Mutations in a minibinder against a bacterial aromatic oxygenase small subunit

The target is the small subunit of a bacterial aromatic oxygenase.

Target sequence: MPNIPLTIELKSEVEQLLNSYVQCIDDDDLEHWPDFFTEDCLYQIIPRENHEIGLPTAVIWCDSRGMLADRVTALRHANVYQVQWYRHIISNPMISTEDGETFHVQSNYAVFKTCNDGESSVYNVGRYVDEIVRDEGVLKFKKRSAIYDTHRITTLMVIPI

Starting binder sequence: SAQREFNEEVEALFEERLGELLDLRDELEELLETDAPREEVMRVLERIEAFKRNVTVDDPLLKAALRISIEAAANEFVFFNQRKVLKKLREQ

Structure prediction before any mutation:
Amino acid sequence: MPNIPLTIELKSEVEQLLNSYVQCIDDDDLEHWPDFFTEDCLYQIIPRENHEIGLPTAVIWCDSRGMLADRVTALRHANVYQVQWYRHIISNPMISTEDGETFHVQSNYAVFKTCNDGESSVYNVGRYVDEIVRDEGVLKFKKRSAIYDTHRITTLMVIPI
Amino acid sequence: SAQREFNEEVEALFEERLGELLDLRDELEELLETDAPREEVMRVLERIEAFKRNVTVDDPLLKAALRISIEAAANEFVFFNQRKVLKKLREQ
């Protein structure tokens, strides 16, 4: 199926979604994080090598907006959450569609973490692989996969990427 | 305190699940240390993923906290063994 040309307005709208998403997380506005997704969505964080060979193992796997909200609730009440600053840097996205309804989007990301001692370090780097749809007039993630480049996993991965 | 009681309740619920989690860990590690087929390793990995998702607690806050605790514990041993898993699966 050939790809359908994208308008400048649609490209801008996709970029706004992607930027707003990472800003929401970085500003610790997590109560609104599930709002970026459709109700029956898929959000997952997968090591690159697992994704390449089809392993079922994911660091985080949520298959509904409700599960995303549950994760935020636990963060706010379970007292396992430490105050650290996070900063996403994302690339311009690559966008395509075959039907004008589902938009396949890829972008690179790097997330930096700043701790109490003021040192900033790389927290996570990888690629977002997304399916974006219009849900009641608003672009939302039907699927967001964060495919990260390292096989080293922190045991406490609670903050969404 | 209310926070301490919440944490203790999550810990108690986690302890109820701990036996099954440790059995899954031991099964994975045994398969990786023997000449087990890749299909057996994949099946155990799928069971671990299902175990992480199967949390049945009525209170939404306890449910969410328990799910995250189980997820963290399961991820620790799966990813500790990550290189062995990848090696086994790539050989076939």

All structures and binding outcomes below are computational predictions, and none has been measured.

The first variant carries K52W in binder helix 2, where lysine hydrogen-bonds to the backbone of target A58. Computed binding goes down sharply from the starting design, which remains the incumbent. The complex cannot be modelled reliably, so the new contacts are unknown. A bulky indole probably cannot reach the backbone as the slender lysine does.

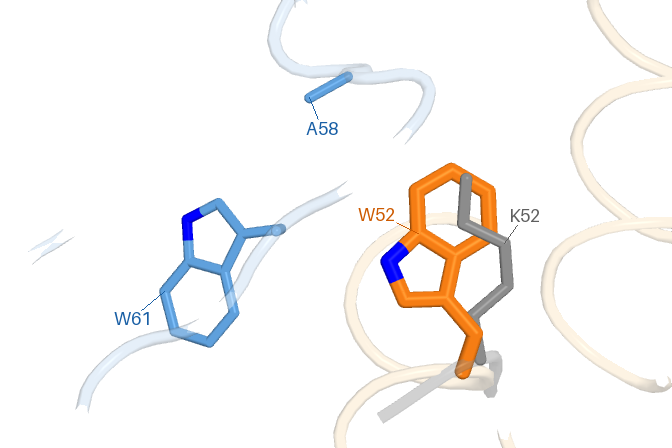
K52W beside target A58 and W61, with the old side chain gray, the new one orange and target residues blue. Only one of the repeated predictions is pictured each time, with dashes for its possible hydrogen bonds; only those that persist from model to model count as bonds in the text.

The next variant pairs E71R and F79L in helix 3. Binder E71 forms a salt bridge with target R71 and touches I60, while F79 rests against target P47, T57, V59 and I153. Computed binding goes far down, and the pair is discarded. No dependable binding geometry emerges. Charge repulsion from target R71 and the loss of the aromatic ring could each contribute.

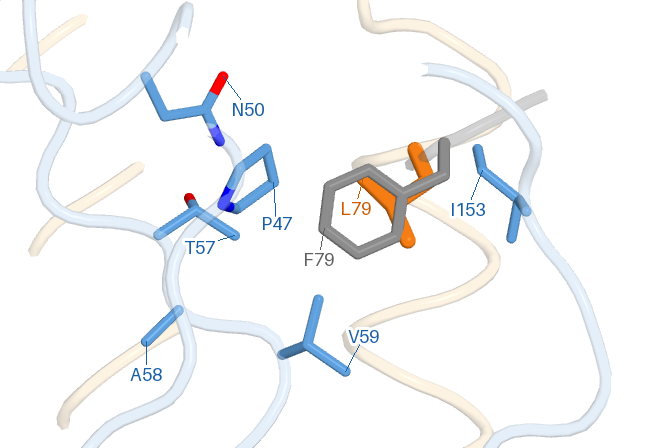
F79L with target P47, T57, V59 and I153.

M42Y in helix 2 comes with I68Y and A72Q in helix 3. Originally, M42 lies against target L55 and P56, I68 meets target R71, and A72 grazes target T155. Computed binding is essentially unchanged, so the incumbent stays. Y42 keeps both contacts and hydrogen-bonds to the target I53 backbone, Y68 shifts to target A74 and N79, and Q72 remains peripheral. These sites appear to accommodate larger residues without net benefit.

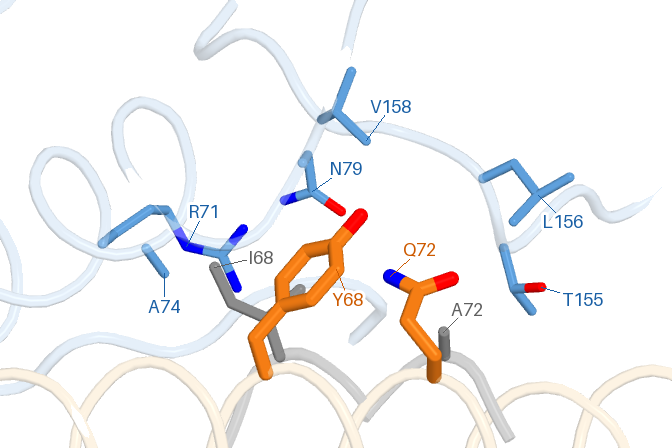
I68Y and A72Q near target R71, A74, N79 and T155.

N75Q lengthens a helix 3 side chain that hydrogen-bonds to the backbone of target V59, a strand residue. Computed binding goes down, and asparagine is retained. Q75 still touches V59 but loses the hydrogen bond, suggesting that one extra methylene carries the amide out of position.

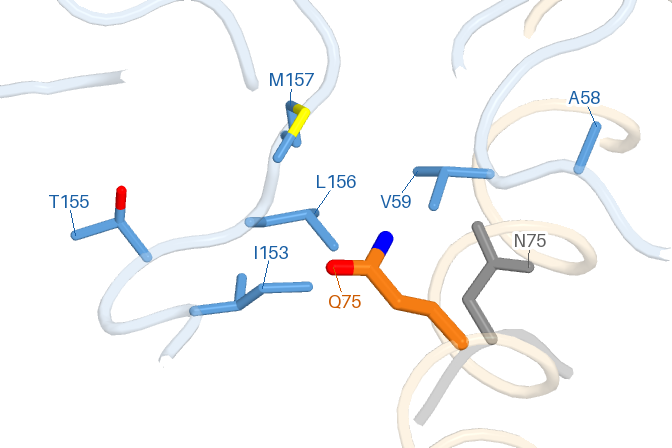
N75Q with target A58, V59 and I153.

E40D alters a helix 2 residue with no consistent target contact, while A65S alters a helix 3 residue that brushes target A74 and A78. Computed binding goes up, and this variant becomes the incumbent. D40 makes no lasting contact either, and S65 only skims A74. The contacts do not explain the gain.

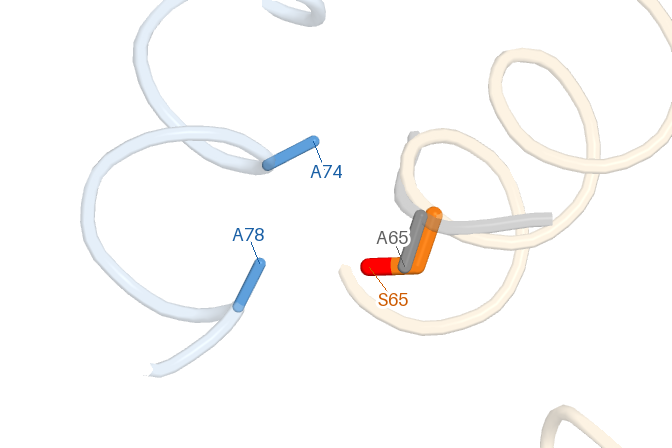
A65S near target A74 and A78.

On this background, A64Q is combined with F79L. Binder A64, early in helix 3, sits against target D70, and F79 spans target P47, T57, V59 and I153. The pair sends computed binding down and is dropped. Q64 extends to target R71 and A74, the salt bridge from binder R67 to target D70 disappears, and L79 keeps only I153. Crowding by glutamine and underfilling by leucine are both plausible causes.

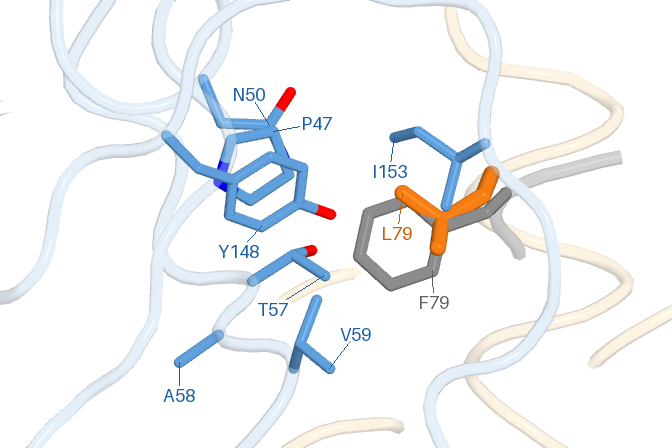
F79L among target P47, T57, A58, V59 and I153.

A64P alone replaces the same alanine beside target D70. Computed binding goes down steeply, leaving the incumbent in place. P64 touches target D70 and A74, but binder L61 loses target T73 and H77, and binder F6 also loses H77. Proline lacks a backbone NH and may distort the start of helix 3, displacing nearby side chains.

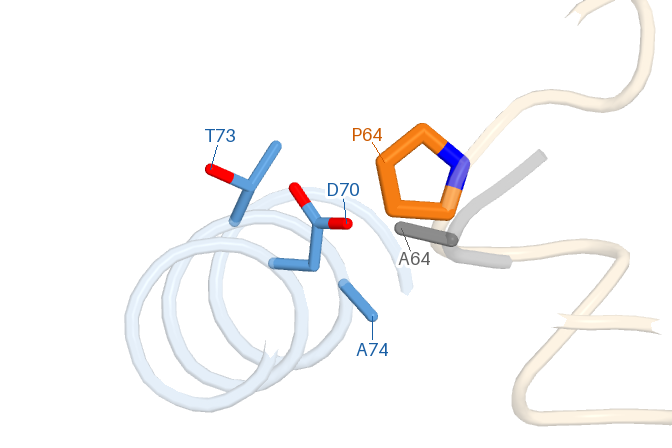
A64P with target D70, T73 and A74.

Q82N shortens a helix 3 residue that hydrogen-bonds to target N50 and touches target I153. Here computed binding goes up, giving a new incumbent. N82 keeps the hydrogen bond without the I153 contact, while target T57 exchanges binder F79 for binder L45 as a partner. The shorter amide may hold N50 with less flexibility to lose on binding.

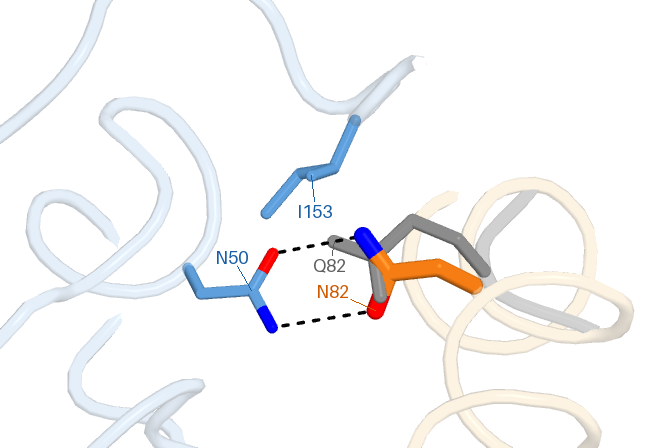
Q82N with target N50 and I153.

F6R in helix 1 accompanies E71D in helix 3. The phenylalanine leans on target H77, and the glutamate pairs with target R71. Computed binding goes down, and neither mutation is kept. R6 makes only glancing contact with H77, D71 preserves the salt bridge, and binder L61 loses target T73. Poorer packing around H77 may matter, although the shorter acid could also be costly.

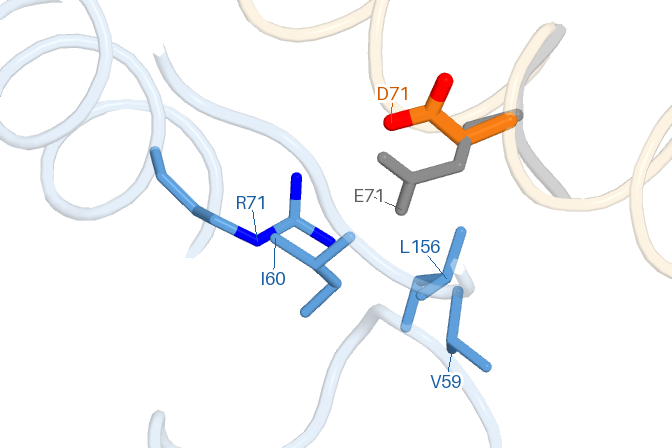
E71D near target V59, I60 and R71.

Another variant combines E46A in helix 2 with I68L and L89M in helix 3. Binder E46 contacts target P56, I68 now only grazes target R71, A74 and V158, and L89 covers target I53 and L55. With these mutations computed binding goes up, and all three enter the incumbent. A46 and M89 keep their predecessors' partners, L68 settles against target A74, and binder R90 gains target I53, although a few other packing contacts lapse. A better nonpolar fit is plausible, but no single mutation can be credited.

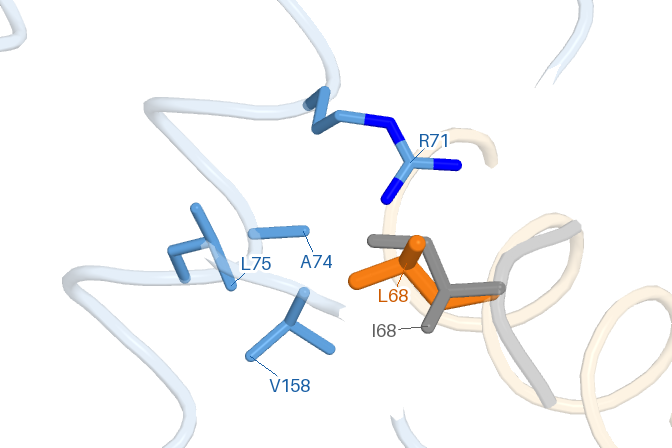
I68L with target R71, A74, L75 and V158.

A46R and A64P replace alanines that contact target P56 and D70, respectively. The result is a large move down in computed binding, and both alanines stay. R46 still meets P56, whereas P64 shifts to target A74 and binder F6 again loses target H77. Given its earlier effect alone, proline could account for the drop without any penalty from arginine.

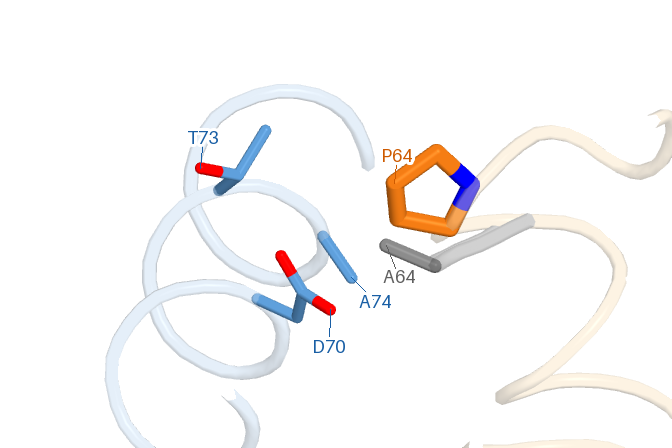
A64P beside target D70, T73 and A74.

Q3L and F6Q in helix 1 are tested with N82L in helix 3. Binder Q3 lightly touches target H77, F6 rests on it, and N82 hydrogen-bonds to target N50. Computed binding goes down heavily, and the variant is set aside. L3 stays marginal, Q6 has no stable partner, and L82, unable to form a side-chain hydrogen bond, merely brushes N50. Binder R83 also loses a salt bridge to target E49. Weakening two separate parts of the interface may explain the size of the decline.

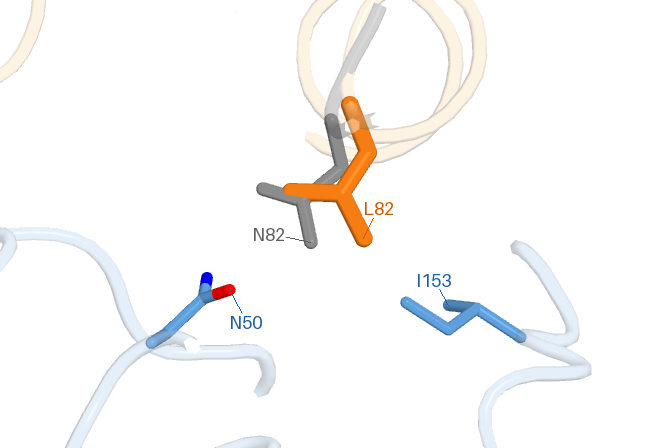
N82L with target N50 and I153.

A50D, at a helix 2 position with no regular target contact, joins E71D and N75Q, which alter the partners of target R71 and the target V59 backbone. Relative to the incumbent, computed binding goes down, so none is adopted. D50 gains no contact and D71 keeps the salt bridge. Q75 touches target V59, L156 and M157 and hydrogen-bonds to the M157 backbone instead. As with N75Q alone, loss of the V59 hydrogen bond is a likely contributor.

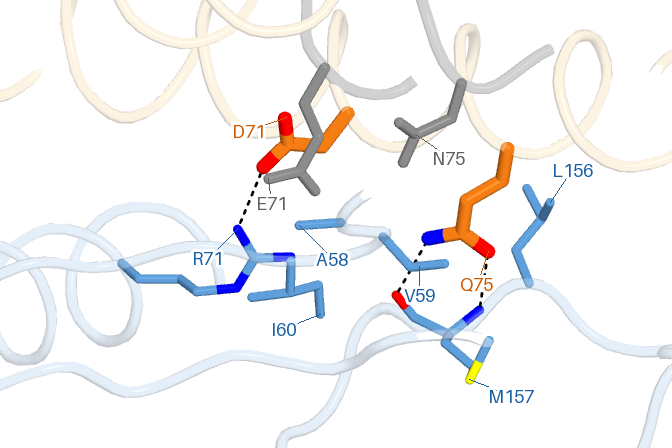
N75Q and E71D with target V59, R71, L156 and M157.

F6H, A72E and N75V replace binder residues that respectively rest on target H77, graze target T155 and hydrogen-bond to the target V59 backbone. Computed binding goes down, and the incumbent is unchanged. H6 loses steady contact, E72 skims target L156, and V75 offers V59 only nonpolar packing. The result is consistent with a preference for phenylalanine at 6 and asparagine at 75, without separating their effects.

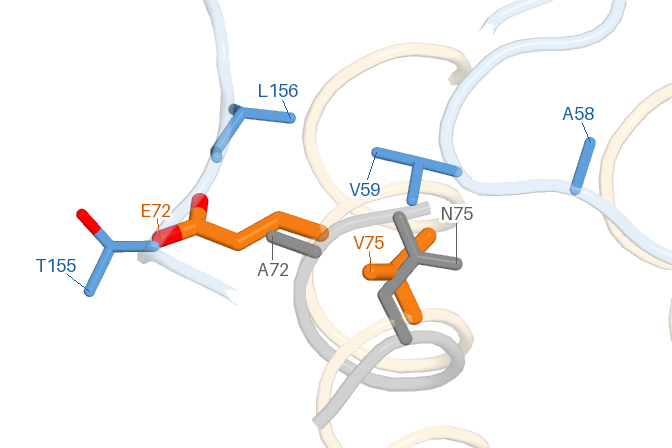
N75V and A72E near target V59, T155 and L156.

E49A, K52R and R53N all lie in helix 2. In the incumbent, binder E49 contacts target T57 and W61, both E49 and K52 hydrogen-bond to the target A58 backbone, and R53 lies along target W61 and M67. Together they take computed binding down and are not carried forward. A49 only grazes target P56, and N53 keeps W61 alone, while R52 bonds to the backbones of both A58 and V59. The lost reach at 49 and 53 may outweigh that added bond.

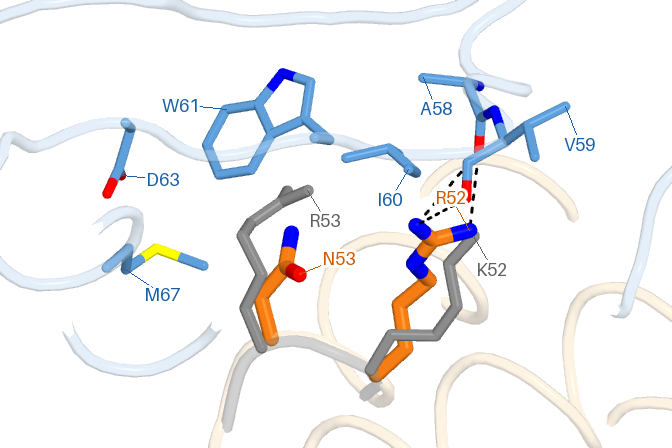
K52R and R53N with target A58, V59, W61 and M67.

E71D is next paired with R90I, near the end of helix 3. Binder E71 forms a salt bridge with target R71, and R90 forms one with target E49 while touching target I53. Computed binding goes down by a wide margin, and the incumbent stands. D71 retains its ion pair, but I90 keeps only the I53 contact. Losing the charge opposite target E49 is a likely cause, although E71D is never tested alone and may share responsibility.

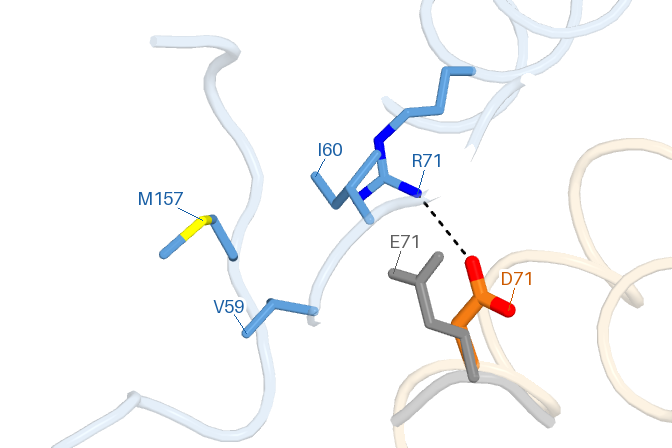
E71D with target V59, I60 and R71.

E49D shortens the helix 2 glutamate that contacts target T57 and W61 and hydrogen-bonds to the target A58 backbone. Computed binding goes down, so glutamate is kept. D49 loses all three interactions and only brushes target P56, while binder F79 loses target A58 and binder V85 loses target L55. Because the charge is unchanged, side-chain length appears to be what matters.

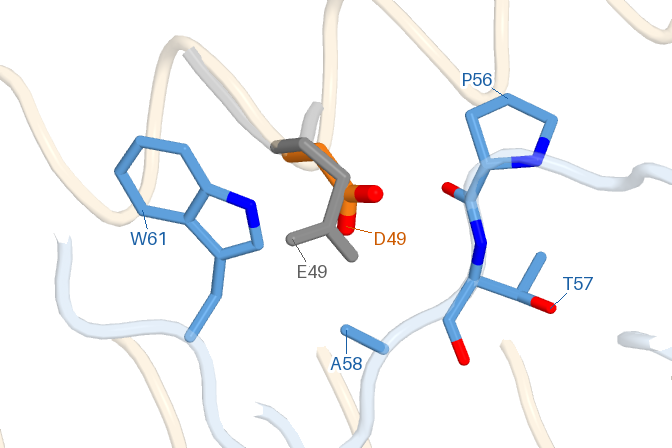
E49D with target P56, T57, A58 and W61.

The best design overall carries E40D, E46A, A65S, I68L, Q82N and L89M. Its computed binding is far above that of the starting design, and its interface is predicted with confidence.

Final binder sequence: SAQREFNEEVEALFEERLGELLDLRDELEELLETDAPREDVMRVLARIEAFKRNVTVDDPLLKASLRLSIEAAANEFVFFNNRKVLKKMREQ

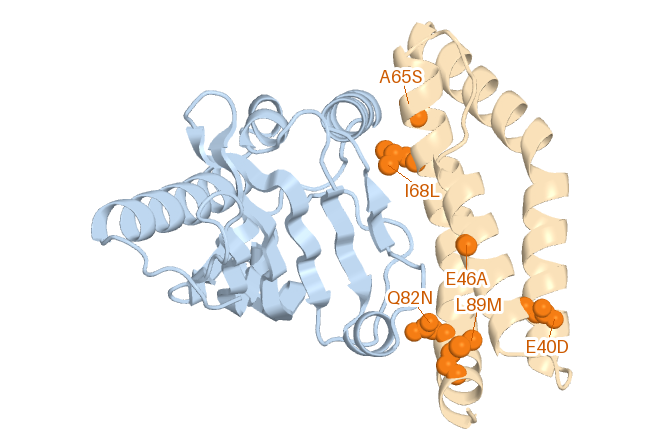
The final complex, with the target pale blue, the binder pale orange and side chains that differ from the start as orange spheres.

Against this target, the predictions favor polar side chains of precise length. Binder E49 and K52 engage the target A58 backbone, N75 engages the V59 backbone, and N82 engages target N50. Single mutations support each choice: glutamate over aspartate at 49, lysine over tryptophan at 52, and asparagine over glutamine at 75 and 82. The favored design also matches charges, with binder R67 opposite target D70, binder E71 opposite target R71, and binder R83 and R90 opposite target E49.

Around these, the predictions favor nonpolar packing, although the evidence comes from combined mutations. Binder F79 spans target P47, A58, V59 and I153, F6 rests on target H77, L68 meets target A74, and M89 covers target I53 and L55. Alanine suits position 64, where proline is the clearest substitution to avoid. The predictions also argue against replacing either phenylalanine, altering E71, removing the charge at 90, or trading an established backbone hydrogen bond for additional contacts.